The target is an ABC transporter ATP-binding protein.

Target sequence: MYVAVHDLAHRFPGTDVLFEHVEFRLDPGQTAAVCGPSGCGKSTLLSILAGWEKPTAGSVERSDIERVGWVFQNPYGVSGRTALDHVVFPLLTKGMTRREAEPQALEAMGLFDLQYAADRRFSELSGGEAQRLMLARAVCSKPDMLLVDEPTAQLDTRTAHSVSRVLGHLAGQGMIVIVATHDKDTRDACQRVIDLAEWAPGDKEGDREGEGTAQKETVQEAAQ

Starting minibinder sequence: QLKKKSDFTKEQKEVLKLIDKAEKKAKKRGDPIQLKAIDIAREYFLEEDNDEIIELVLERVEDVDDLINFLLILAVEIASR

All structures and binding outcomes described here are computational predictions, and none comes from a laboratory measurement.

## Variant 1: N69V + A75Y

What happens when N69V + A75Y changes two positions on the binder's fourth helix?

Result: Predicted binding is far weaker, so the starting design remains the running best. Originally, binder Asn69 rests against target Tyr76 and Gly77 and hydrogen-bonds to the Gly77 backbone, while binder Ala75 touches target Trp52. The variant cannot be placed reliably on the target, so its contacts are unknown. Valine cannot make that side-chain hydrogen bond and tyrosine may be too bulky, so either replacement could be responsible.

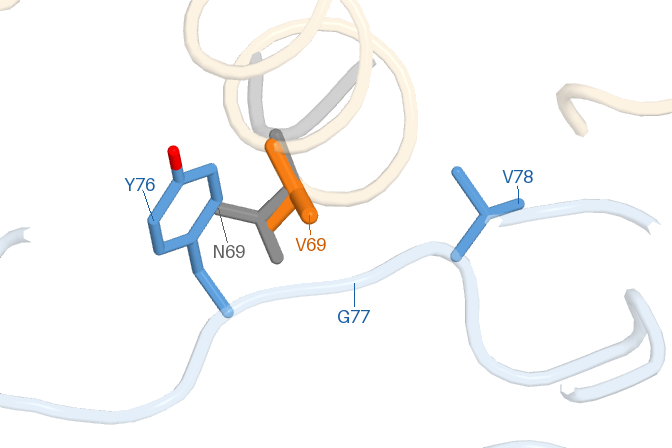
N69V laid onto the starting design's pose, with the old side chain gray, the new one orange, and target Tyr76, Gly77 and Val78 blue. The close-ups each come from a single predicted structure, whose polar contacts are dashed; the description keeps to bonds found in a majority of the models.

## Variant 2: L72V

Does L72V, which shortens a hydrophobic side chain on helix 4, make a difference?

Result: The replacement is predicted to be tolerated, but brings no gain and is not kept. Like leucine, valine sits against target Phe72 and Tyr76, suggesting that either side chain can cover this aromatic patch.

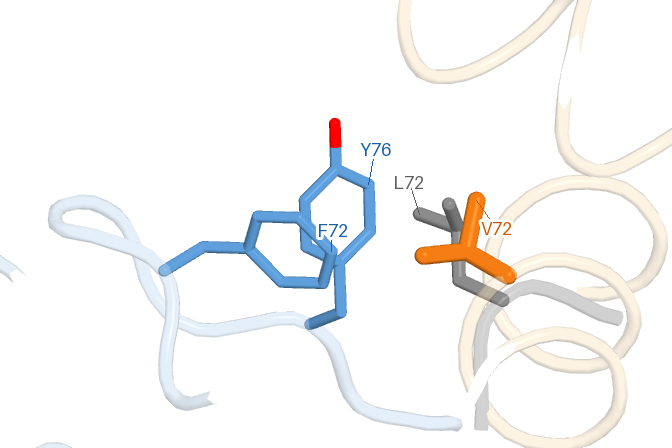
L72V beside target Phe72 and Tyr76.

## Variant 3: P32R + I73L

How does the binder fare with P32R + I73L, on helices 2 and 4?

Result: Predicted binding is about the same, and the running best stands. Binder Pro32 has no steady contact, whereas arginine forms a salt bridge with target Glu53. Binder Leu73 retains isoleucine's contacts with target Tyr76, Phe89 and Arg137. Some packing against target Ser79 and Trp70 is lost elsewhere, which may offset the new charge pair.

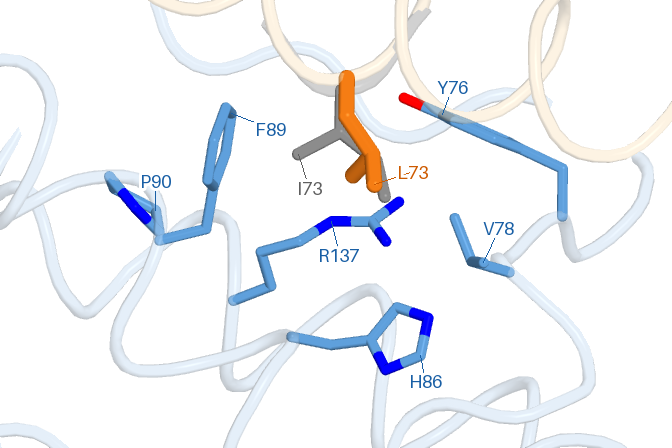
I73L among target Tyr76, Val78, His86, Phe89, Pro90 and Arg137.

## Variant 4: I53V + A75Y

What comes of I53V + A75Y, which trims a side chain on helix 3 and enlarges one on helix 4?

Result: This variant is predicted to bind far worse and is dropped. Binder Val53 keeps isoleucine's contacts with target Leu92 and Thr93 and adds Phe89. Binder Tyr75, like alanine, touches target Trp52. However, binder Lys36 loses that tryptophan, and binder Ile33 loses target Trp70 and Phe72. Tyrosine may be crowding this aromatic cluster, although its effect is not isolated.

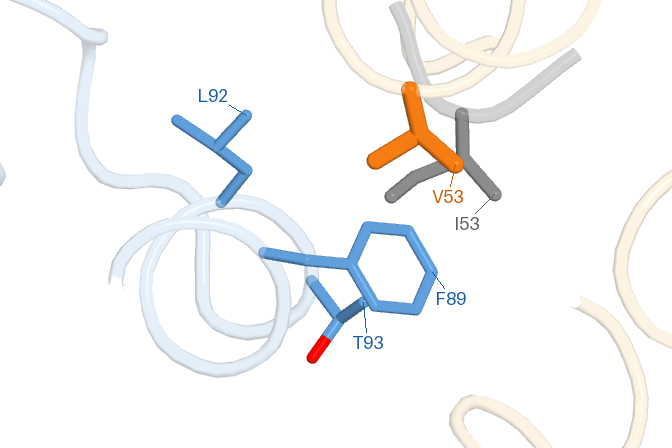
I53V with target Phe89, Leu92 and Thr93.

## Variant 5: Q34E

Does adding a negative charge to helix 2 with Q34E matter?

Result: Predicted binding is essentially unchanged, and the replacement is not adopted. Neither glutamine nor glutamate makes steady contact with the target, which probably explains the indifference.

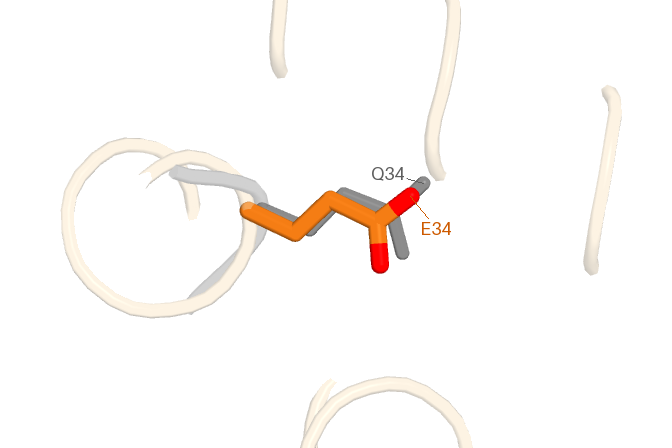
Q34E, with no target residue near enough to be drawn.

## Variant 6: V76D

What if V76D puts a negative charge on helix 4 instead?

Result: The replacement is predicted to be damaging, so valine stays. Binder Val76 nestles against target Trp52, Trp70 and Phe72, while aspartate only grazes target Trp52, Val68, Gly69 and Trp70. A carboxylate is costly to remove from water and likely a poor match for these rings. New contacts elsewhere, including a salt bridge from binder Glu77 to target Arg67, do not make up the loss.

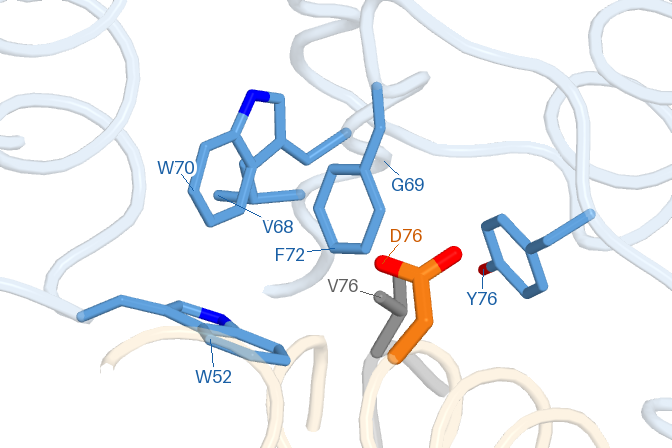
V76D near target Trp52, Val68, Gly69, Trp70, Phe72 and Tyr76.

## Variant 7: E77T + I78V

How does E77T + I78V, near the end of helix 4, affect the design?

Result: Predicted binding is stronger, and this variant becomes the running best. Binder Glu77 touches target Pro90 and hydrogen-bonds to target Ser141. Threonine gives up that bond, keeps Pro90 and adds target Thr93. The binder's new Val78 also meets Thr93, where isoleucine had no steady contact, and binder Asn50 gains a hydrogen bond to the backbone of target Leu92. The smaller side chains may fit this target helix more closely, but neither can be credited alone.

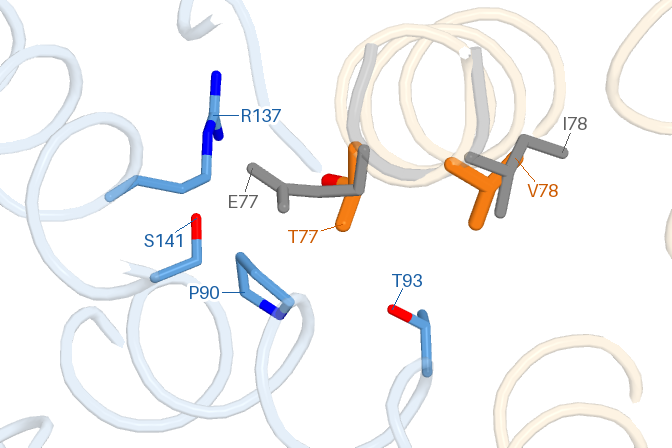
E77T + I78V with target Pro90, Thr93, Arg137 and Ser141.

## Variant 8: I33W + N69K

On this new background, what do the larger side chains of I33W + N69K do?

Result: The pair is predicted to bind worse and is set aside. On helix 2, binder Ile33 contacts target Trp52 and Phe72; tryptophan keeps Trp52 but trades Phe72 for Ser47 and Trp70. On helix 4, binder Lys69 still touches target Gly77, but lacks asparagine's hydrogen bond to its backbone and the contact with target Tyr76. Either change could account for the decline.

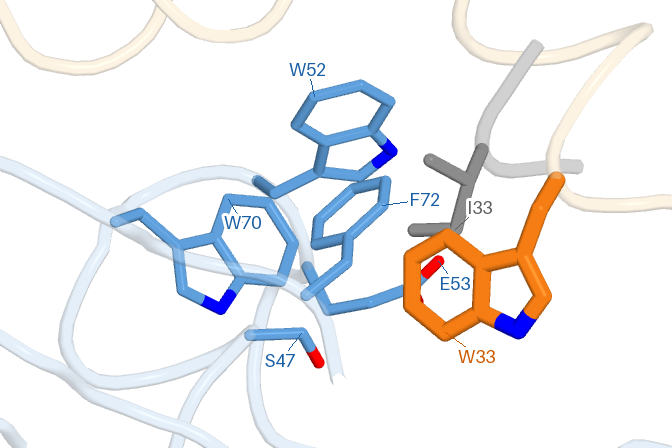
I33W among target Ser47, Trp52, Glu53, Trp70 and Phe72.

## Variant 9: A37W

What is the effect of A37W, which swaps a methyl group on helix 2 for a large aromatic side chain?

Result: Predicted binding is much weaker, and alanine is retained. Binder Ala37 touches only target Trp52, while tryptophan also reaches Trp70 and Phe72. Meanwhile, binder Ile33 loses both target Trp52 and Phe72. The new ring seems to win its contacts by displacing a neighbor that already fits.

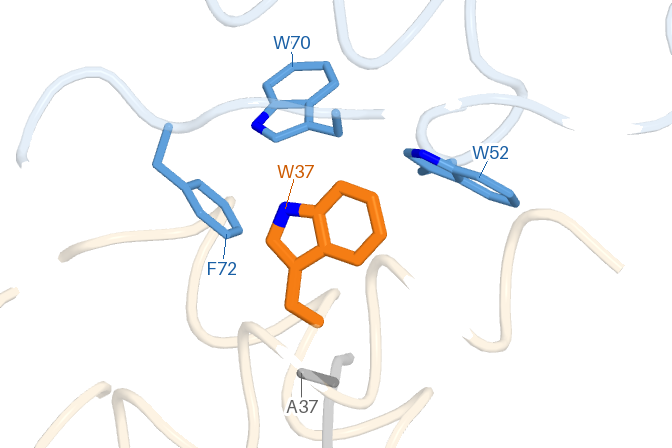
A37W against target Trp52, Trp70 and Phe72.

## Variant 10: A37L + R60K

What about A37L + R60K, with leucine at that position and a different cation on helix 3?

Result: The combination is predicted to be severely damaging and is not kept. Binder Leu37 adds target Phe72 to alanine's Trp52 contact, but binder Ile33 loses Trp52 and binder Leu72 loses Phe72. Binder Lys60 gains target Val78 while, like arginine, holding a positive charge close to target Arg81. The resemblance to A37W suggests crowding at binder position 37, though lysine may contribute.

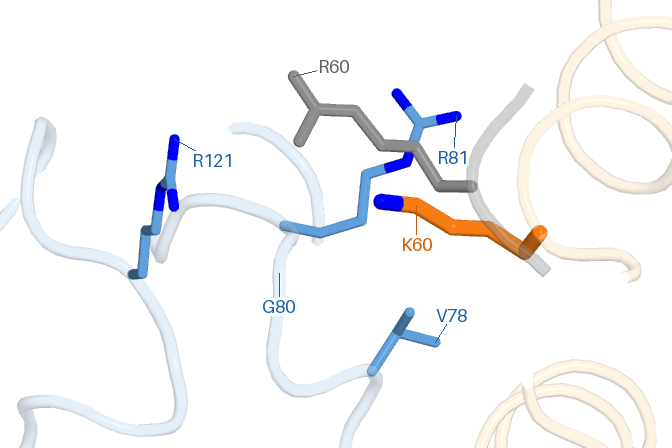
R60K near target Val78, Gly80, Arg81 and Arg121.

## Variant 11: Y44T

Does removing an aromatic ring from helix 2 with Y44T change anything?

Result: The variant is predicted to bind worse, so tyrosine stays. Binder Tyr44 only brushes target Thr93, and threonine has no steady contact. Elsewhere, binder Ile53 loses target Phe89 and Leu92, and binder Asn50 loses its hydrogen bond. Tyrosine may therefore act indirectly, by holding neighboring binder residues in place.

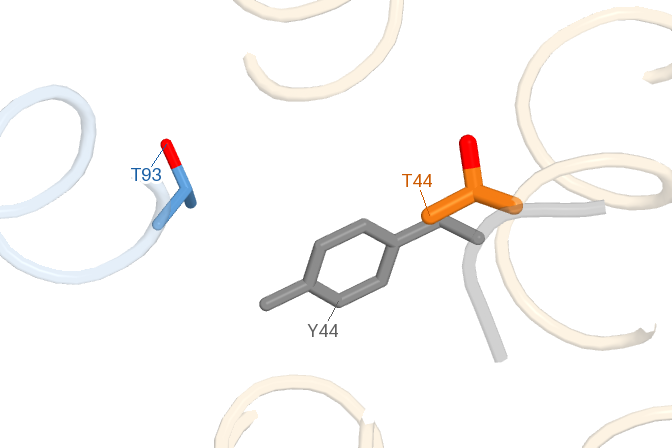
Y44T beside target Thr93.

## Variant 12: D7N

What follows when D7N removes a charge from a loop near the binder's N-terminus?

Result: Predicted binding holds level, and the running best is unchanged. Neither aspartate nor asparagine has a lasting contact with the target, consistent with a position outside the interface.

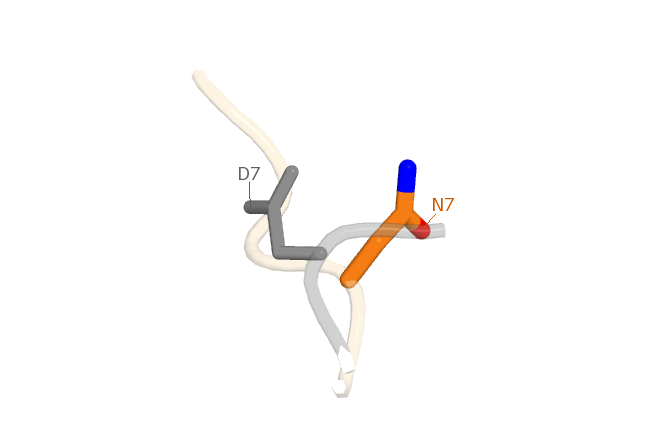
D7N, with no target residue close enough to show.

## Variant 13: L56R + A75F

How does L56R + A75F, a charge on helix 3 and a ring on helix 4, play out?

Result: Predicted binding is far weaker, and both replacements are discarded. Binder Leu56 lies against target Phe89, and its backbone hydrogen-bonds to target Arg81; arginine merely skims target Leu92. Binder Phe75 extends alanine's contact with target Trp52 to Trp70 and Phe72, but binder Ile33 and Ala37 both lose Trp52. Lost hydrophobic packing and crowding are both plausible causes.

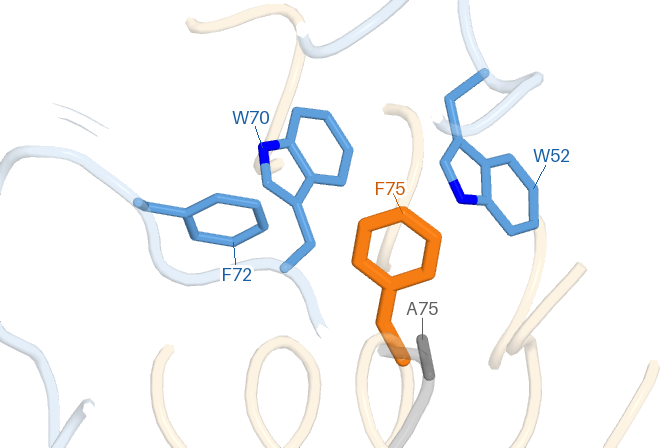
A75F with target Trp52, Trp70 and Phe72.

## Variant 14: K36V

What does K36V, a short branched side chain in place of a long charged one on helix 2, do?

Result: The replacement is predicted to be damaging, and lysine remains. Both residues touch target Trp52, so the contacts do not explain the difference.

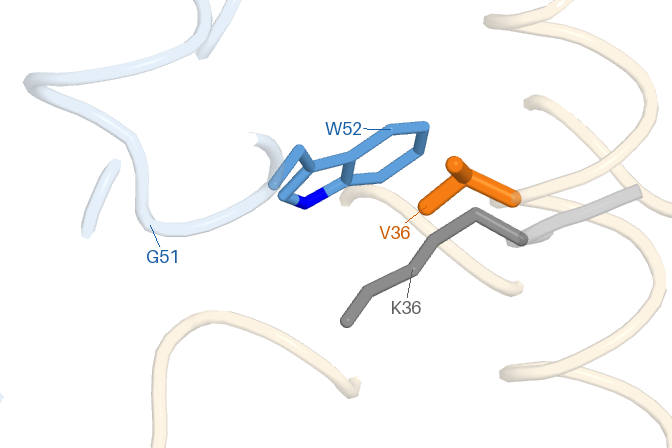
K36V next to target Gly51 and Trp52.

## Variant 15: R60W

How does the design respond when R60W exchanges a positive charge on helix 3 for an aromatic ring system?

Result: The replacement is predicted to be advantageous and joins E77T + I78V in the running best. Binder Arg60 lies against target Arg81, bringing like charges together. Tryptophan keeps that contact and also reaches target Asp85 and Phe89. It probably relieves repulsion while offering a broad face that suits both arginine and phenylalanine. Binder Asn50 loses its hydrogen bond to target Leu92, so that bond appears dispensable.

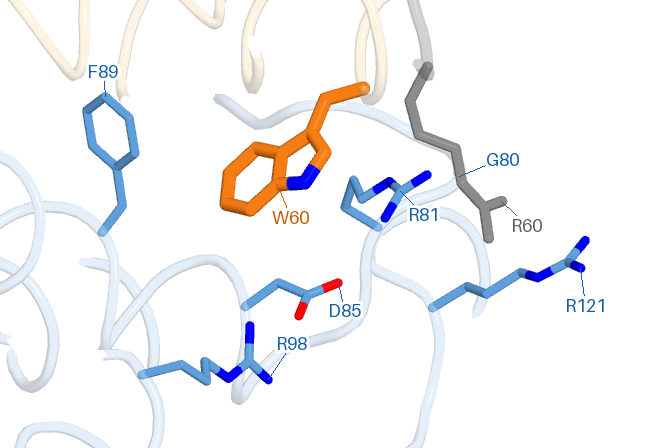
R60W among target Gly80, Arg81, Asp85, Phe89, Arg98 and Arg121.

## Variant 16: P32R + S80N

What does P32R + S80N, on helix 2 and the binder's C-terminal loop, bring?

Result: The pair is predicted to be tolerated, without an advantage, and is not carried forward. Unlike proline, binder Arg32 touches target Phe12 and forms a salt bridge with target Glu53. Binder Asn80 contacts target Glu66, giving up serine's contact with target Arg67 and hydrogen bond to the Val68 backbone. These changes may cancel, or each may matter little.

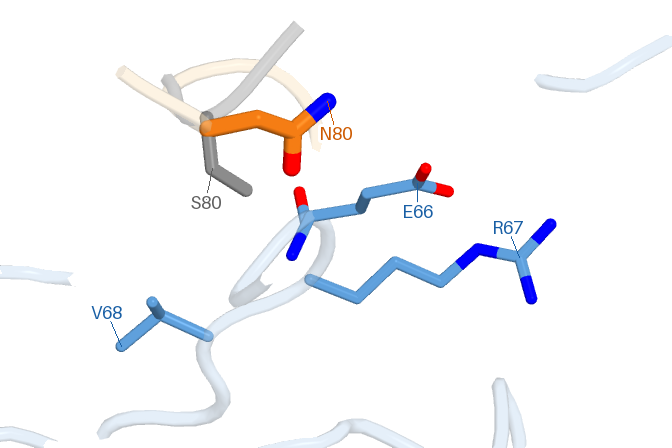
S80N beside target Glu66, Arg67 and Val68.

## Variant 17: D66V

What happens when D66V makes an acidic position on helix 4 hydrophobic?

Result: This variant is predicted to bind much worse, and aspartate stays. Binder Asp66 rests on target Val78 and hydrogen-bonds to both the backbone and side chain of target Ser79. Valine makes neither bond and scarcely reaches target Gly77. Binder Asn69 also loses its hold on Gly77, and new contacts from binder Tyr44 and Glu59 do not compensate. Aspartate likely anchors the helix to this target loop.

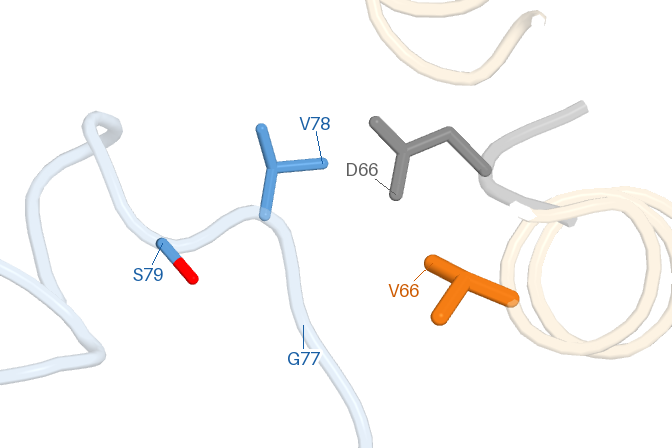
D66V with target Gly77, Val78 and Ser79.

## The final design

The overall best is variant 15, which carries R60W + E77T + I78V and is predicted to bind far better than the starting design, with a confidently modelled interface.

Final sequence: QLKKKSDFTKEQKEVLKLIDKAEKKAKKRGDPIQLKAIDIAREYFLEEDNDEIIELVLEWVEDVDDLINFLLILAVTVASR

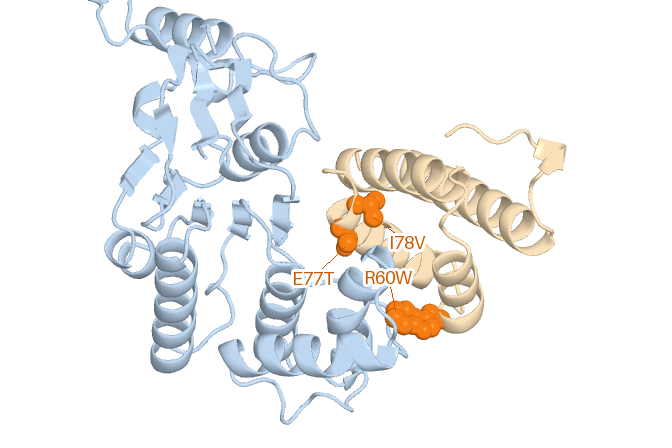
The final complex, with the target pale blue, the binder pale orange and the side chains of R60W + E77T + I78V as orange spheres.

## What this target wants from a binder

Around target Trp52, Trp70 and Phe72, the predictions favor a close fit of small and aliphatic side chains: binder Ile33, Ala37, Ile40, Ala75, Val76 and Ala79, with leucine or valine at 72. Lysine is preferred over valine at binder position 36.

Along the target helix bearing Phe89, Pro90, Leu92 and Thr93, they favor hydrophobic packing from binder Ile53, Leu56, Phe70, Ile73 and Leu74, together with the binder's Thr77 and Val78 pair. Binder position 60, facing target Arg81, does better with tryptophan than arginine, and binder Tyr44 seems to support this region indirectly.

At the target loop from Gly77 to Ser79, they favor hydrogen-bonding side chains: binder Asp66 and, less certainly, Asn69.

The predictions argue against a negative charge at binder position 76, a nonpolar replacement at 66 and extra bulk at 37. Aromatic rings at 75 and arginine at 56 also look unfavorable, though they appear only in paired replacements. Near target Trp52, the predictions favor preserving the existing fit over adding larger side chains that cost their neighbors contacts.